# Nanobody designs against a PadR N-terminal domain-containing protein

The target is the transcription regulator PadR N-terminal domain-containing protein from a Candidatus Aminicenantes bacterium.

Target sequence: MRREMTYLSRIEEILLLAIWKLKENAYGIAIRRQVEKDTGISWLSEAIYAPLSRLKDKGYVTSIKAQRSTEKGGRPRIYYQLSPSGLGKLASLQKVNQSLWEGVPDLKKAAENG

Starting nanobody, numbered sequentially along the chain: QVQLQESGGGLVQAGESLRLSCAASGGISSNYAMGWFRQAPGKEREFVASIFWGYGSSYAMDFVKGRFTISRDNSKNTLYLQMNSLKPEDTAVYYCAAGKVVGELNDAEKYNYWGQGTQVTVSS

All structures and effects on binding described here are computed predictions, not laboratory measurements.

## Design 1: S30N/N106L

Binder S30, in CDR1, has no steady target contact. N106, in CDR3, rests against target I64 and hydrogen-bonds to the backbone of target K65.

S30N/N106L — predicted call: much worse. The model cannot place this variant reliably. Leucine has no side-chain group for hydrogen bonding, which may matter, but the two edits are not separated. The starting sequence remains the working design.

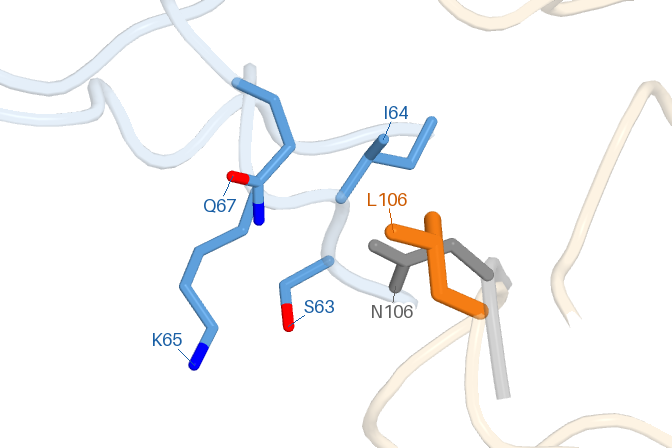
N106L beside target S63, I64, K65 and Q67, with the old side chain gray, the new one orange and target residues blue. Dashes in these pictures mark polar contacts in a single prediction; only those that persist from model to model count as bonds in the text.

## Design 2: S58D/N106P

Binder S58, in CDR2, hydrogen-bonds through its backbone to target Q81, while N106 meets target I64 and K65.

In the S58D/N106P variant, the predicted interaction with the target is greatly weakened. No dependable binding mode emerges. Proline could distort CDR3, or the added charge could disturb CDR2. Neither edit is kept.

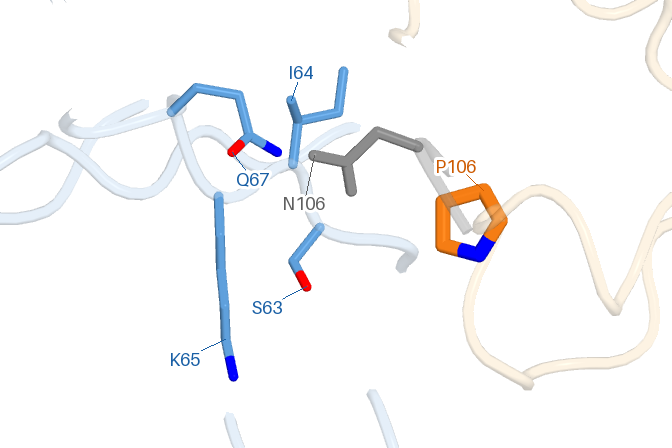
N106P, laid onto the earlier design's pose, near target S63, I64, K65 and Q67.

## Design 3: Y59K

Binder Y59, in CDR2, lies against I64 and Y79 on the target's strands.

Change: Y59K. Predicted effect on the binder's hold on the target: looser. The variant's position is uncertain. A charged, flexible lysine is probably a poor cover for this hydrophobic patch, and Y59 stays.

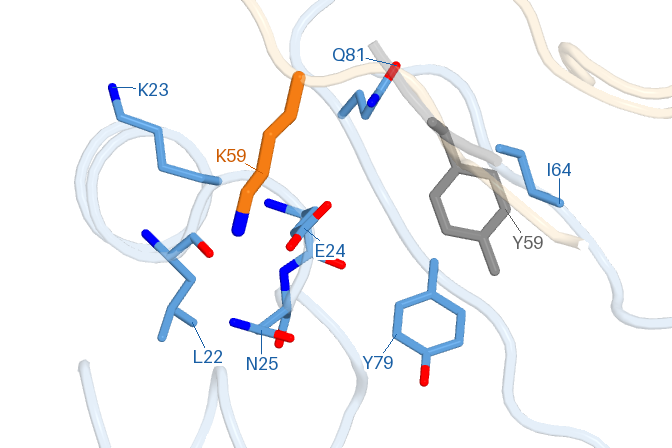
Y59K, laid onto the earlier design's pose, near target E24, I64, Y79 and Q81.

## Design 4: Y55S

Binder Y55, in CDR2, hydrogen-bonds to the backbone of target L82 and contacts target S83, P84 and L87.

Y55S — predicted call: much worse. The model finds no trustworthy arrangement. Serine keeps a hydroxyl but lacks the ring's reach and surface, which likely leaves this patch uncovered. The edit is dropped.

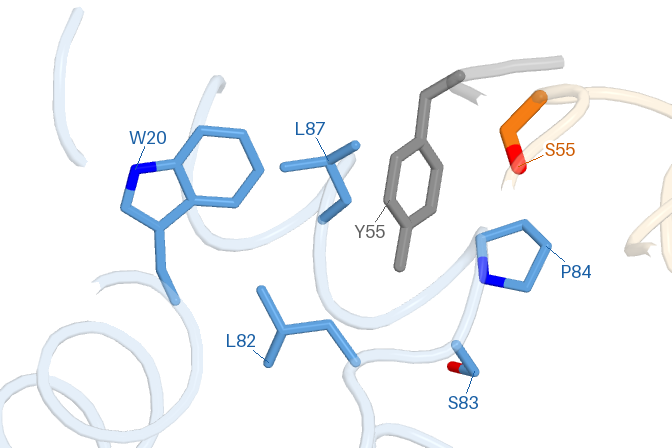
Y55S with target W20, L82, S83, P84 and L87.

## Design 5: F52W/Y55T

Binder F52, in CDR2, touches target P84, sharing it with Y55, which also reaches target L82, S83 and L87.

In the F52W/Y55T variant, the predicted interaction is roughly preserved. W52 spreads over target T62, S83 and P84, while T55 retains only P84. Binder E104 loses its salt bridge to target K56. The larger ring at 52 may compensate for the smaller residue at 55. The working design is unchanged.

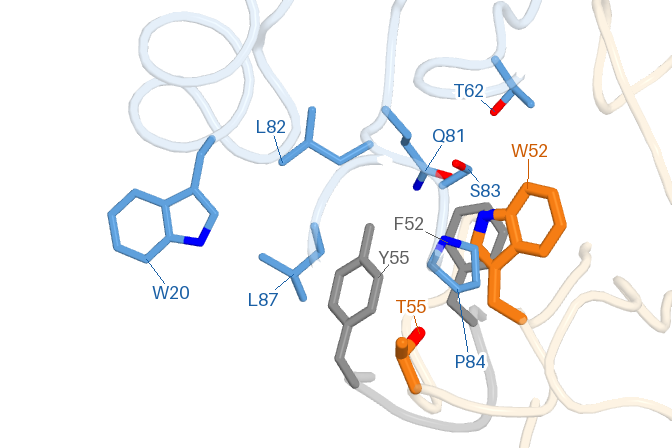
F52W/Y55T with target T62, L82, S83, P84 and L87.

## Design 6: Y59K/V102Y

Binder Y59 covers target I64 and Y79, and V102, in CDR3, only grazes target G59.

Change: Y59K/V102Y. Predicted effect on the hold: much looser. No reliable complex is modelled. The drop exceeds that of Y59K alone, suggesting that tyrosine at 102 adds a cost of its own. Both edits are discarded.

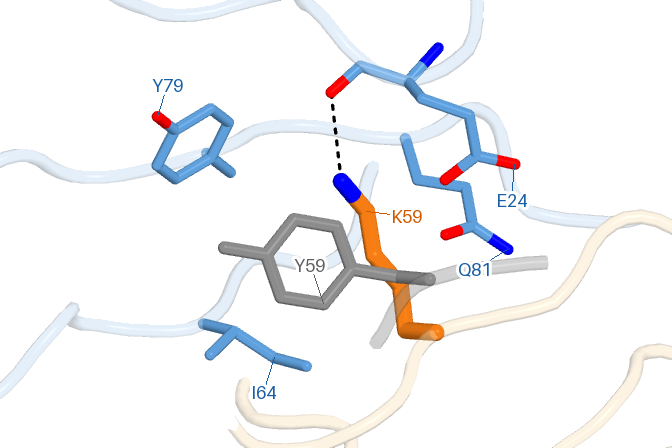
Y59K with target E24, I64, Y79 and Q81.

## Design 7: G103Y/E104S

In CDR3, binder G103 makes a backbone-to-backbone hydrogen bond with target S63, and E104 forms salt bridges with target K56 and K65.

G103Y/E104S — predicted call: much worse. The variant has no convincing placement. A ring replacing glycine could obstruct the backbone pairing, and serine gives up the charge that complements the lysines. Either could be responsible, and neither is retained.

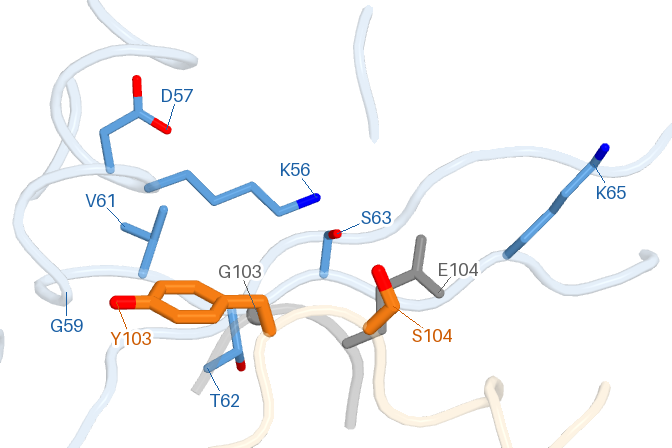
G103Y/E104S with target K56, T62, S63 and K65.

## Design 8: N31I/V102S

Binder N31, in CDR1, touches target P84, and V102 brushes target G59.

In the N31I/V102S variant, the predicted interaction is weakened. Its pose is unresolved, and the modest original contacts do not explain the loss. The working design stays as it is.

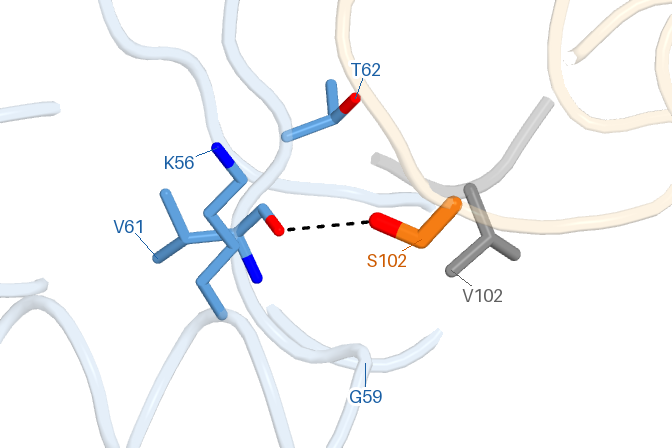
V102S with target K56, G59, V61 and T62.

## Design 9: N31D/V102K

The same binder positions change: N31 beside target P84, and V102 at the edge of target G59.

Change: N31D/V102K. Predicted effect on the hold: tighter. D31 keeps the P84 contact. K102 lies against target G59 and hydrogen-bonds to the backbone of target D57, and framework F47 of the binder now meets target I64. Lysine's length and terminal donor plausibly let it reach a carbonyl that valine cannot bond to, though D31 may also contribute. Both edits enter the working design.

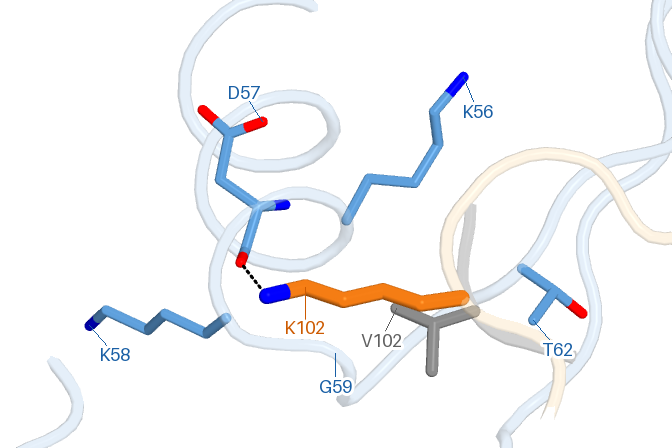
V102K with target K56, D57, K58 and G59.

## Design 10: K102Y

Binder K102 contacts target G59 and bonds to the target D57 backbone.

K102Y — predicted call: much worse. Y102 loses both contacts and only skims target T62. A new salt bridge between binder D62 and target R68 does not make up the difference. This site appears to suit a flexible, charged donor better than a rigid ring, so K102 stays.

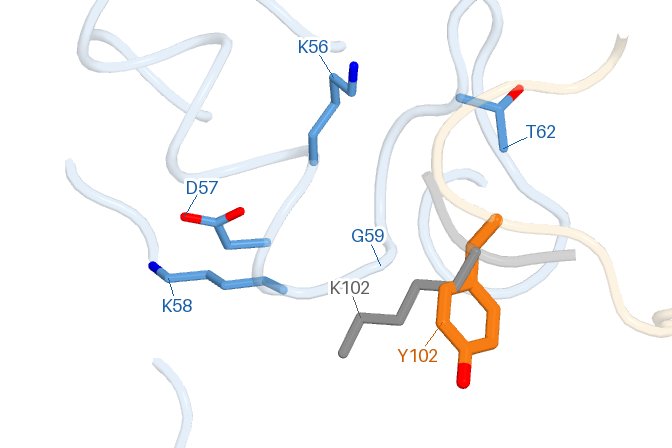
K102Y with target D57, G59 and T62.

## Design 11: N106Y

Binder N106 sits against target I64 and bonds to the target K65 backbone.

In the N106Y variant, the predicted interaction is greatly weakened. The model cannot settle on a pose. Tyrosine is probably too large to make the same close backbone contact, and it is not adopted.

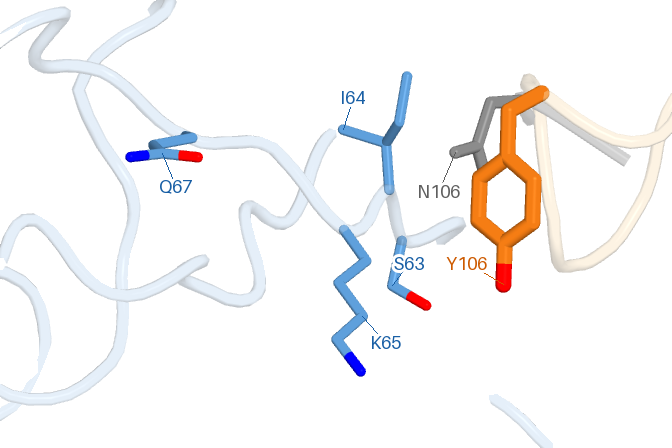
N106Y with target S63, I64, K65 and Q67.

## Design 12: N106D

Binder N106, still touching target I64 and K65, is exchanged for its acidic counterpart.

Change: N106D. Predicted effect on the hold: tighter. D106 makes the same contacts, so these alone do not explain the gain. Aspartate keeps asparagine's size, and its charge may strengthen the hydrogen bond or suit the nearby target lysine. D106 joins the working design.

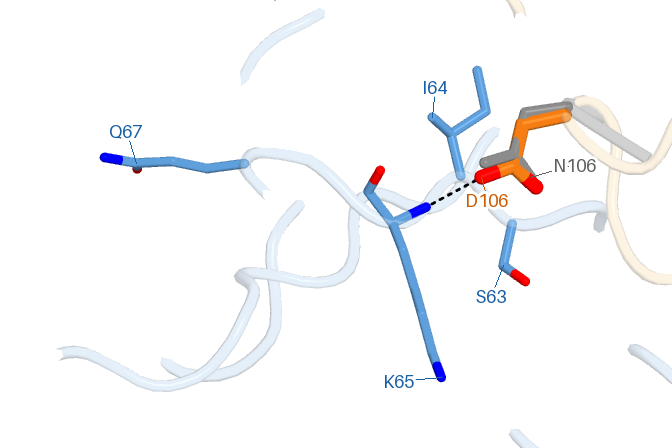
N106D with target S63, I64, K65 and Q67.

## Design 13: F52L/G103F

Binder F52 now contacts target S83 and P84, and G103 pairs with the target S63 backbone.

F52L/G103F — predicted call: much worse. No credible pose results. This is another failure involving a ring at 103, which suggests crowding, although losing the ring at 52 could also hurt. Neither edit carries forward.

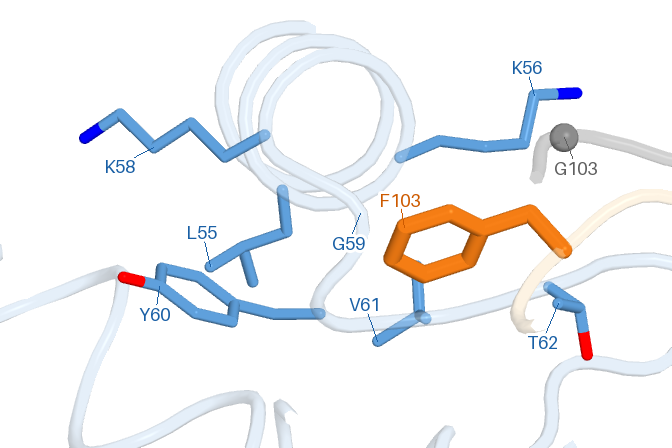
G103F, laid onto the earlier design's pose, near target K56, G59, V61 and T62.

## Design 14: Y55E/G103F

Binder Y55 bonds to target L82 and covers target S83, P84 and L87, while G103 pairs with target S63.

In the Y55E/G103F variant, the predicted interaction is greatly weakened. The binder's placement is again unreliable. Glutamate would put charge on a largely nonpolar patch, on top of the possible crowding at 103. Both edits are set aside.

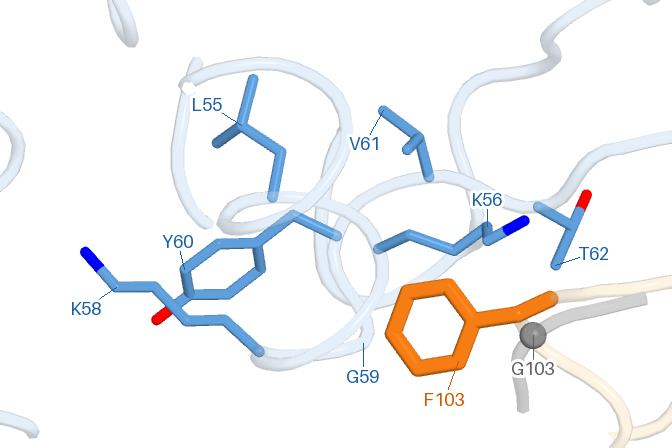
G103F, laid onto the earlier design's pose, near target K56, G59, V61 and T62.

## Design 15: F52W

Binder F52 rests on target S83 and P84.

Change: F52W. Predicted effect on the hold: neither tighter nor looser. W52 keeps those contacts, reaches target T62 and hydrogen-bonds to target Q81 and the L82 backbone. Binder S58 regains its backbone bond to Q81, and binder L105 meets T62. The indole evidently fits, but the extra contacts bring no clear predicted gain. F52 remains for now.

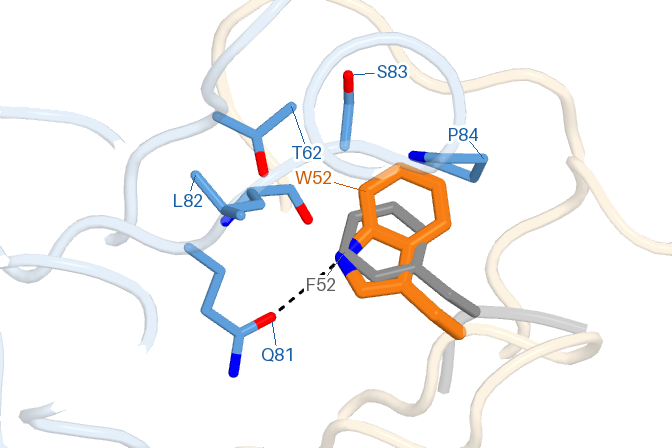
F52W with target T62, Q81, L82, S83 and P84.

## Design 16: Y55F/D106E

Binder Y55 bonds to the target L82 backbone and touches target S83, P84 and L87. D106 meets target I64 and the K65 backbone.

Y55F/D106E — predicted call: much worse. F55 keeps P84 and L87 but loses S83 and the hydrogen bond. E106 preserves its predecessor's contacts. Elsewhere, binder M61 shifts from target A66 to I64, binder L105 leaves I64, and binder D62 meets target R68. The missing hydroxyl may be costly, or the longer acid may displace CDR3. Neither edit is kept.

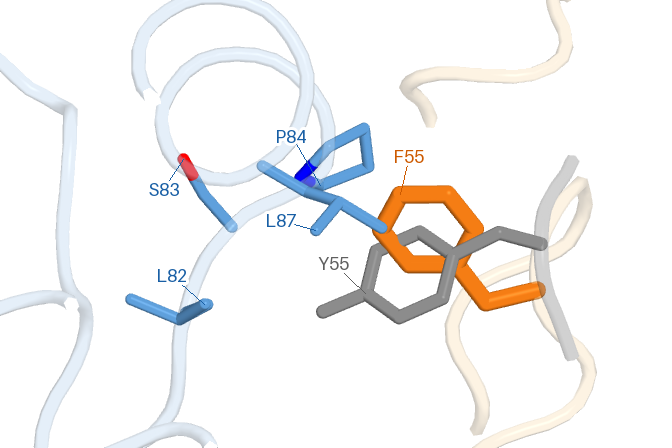
Y55F with target L82, S83, P84 and L87.

## Design 17: Y55R/K102V

Binder Y55 occupies the target patch from L82 to L87, and K102 contacts target D57 and G59.

In the Y55R/K102V variant, the predicted interaction is greatly weakened. The model offers no firm pose. Arginine brings charge to the nonpolar patch and valine gives up the bond to the D57 backbone, so both may contribute. The working design stands.

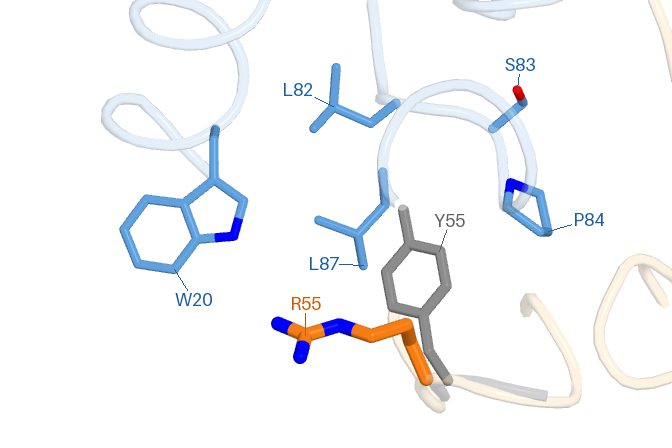
Y55R with target W20, L82, S83, P84 and L87.

## Design 18: F52W/Y59L

Binder F52 touches target S83 and P84, and Y59 lies against target I64 and Y79.

Change: F52W/Y59L. Predicted effect on the hold: tighter. W52 contacts target T62, Q81, S83 and P84, with hydrogen bonds to Q81 and the L82 backbone. L59 keeps I64 and Y79 and adds target E24 and Q81. Binder S57 gains a bond to Q81, while binder L105 leaves I64. Binder E46 forms a salt bridge with target R68, though binder R38 brings a like charge close by.

Since F52W alone made little difference, Y59L seems to tip the balance, at least alongside W52. Leucine stays hydrophobic, and its smaller size may let CDR2 sit closer. Both edits are kept.

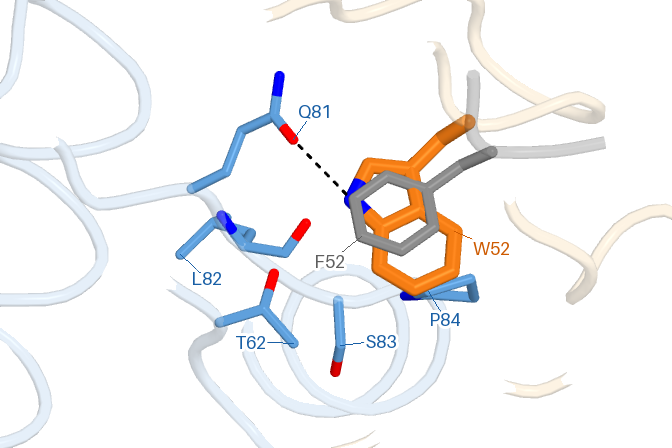
F52W with target T62, Q81, L82, S83 and P84.

## What the predictions favor

The best design overall is design 18, carrying N31D/F52W/Y59L/V102K/N106D. Its interface is modelled with confidence, and it is predicted to bind much better than the starting nanobody.

Final sequence: QVQLQESGGGLVQAGESLRLSCAASGGISSDYAMGWFRQAPGKEREFVASIWWGYGSSLAMDFVKGRFTISRDNSKNTLYLQMNSLKPEDTAVYYCAAGKVKGELDDAEKYNYWGQGTQVTVSS

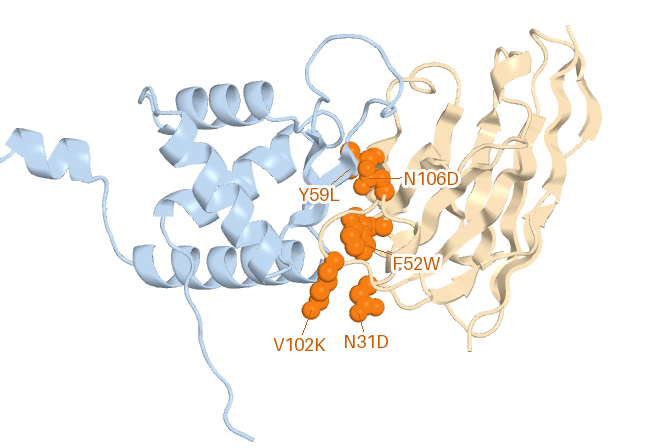
The final complex, with the target pale blue, the binder pale orange and side chains that differ from the start as orange spheres.

In CDR2, the predictions favor an aromatic residue at 52 against target P84, and tyrosine at 55, which in the final model bonds to the target L82 backbone and touches W20 and L87. Position 59 suits a hydrophobic side chain over target I64 and Y79, with leucine preferred when paired with W52.

In CDR3, they favor keeping G103 and L105 paired with the target S63 backbone, E104 opposite target K56, and a short acid at 106 beside the target K65 backbone. Lysine is preferred at 102, although its contacts do not persist in the final model. CDR1's D31 touches target P84 but is never tested alone.

The clearest things to avoid are serine at 55, lysine at 59, and tyrosine at 102 or 106. Rings at 103 and charges at 55 also fare badly in the predictions, though they appear only alongside other edits.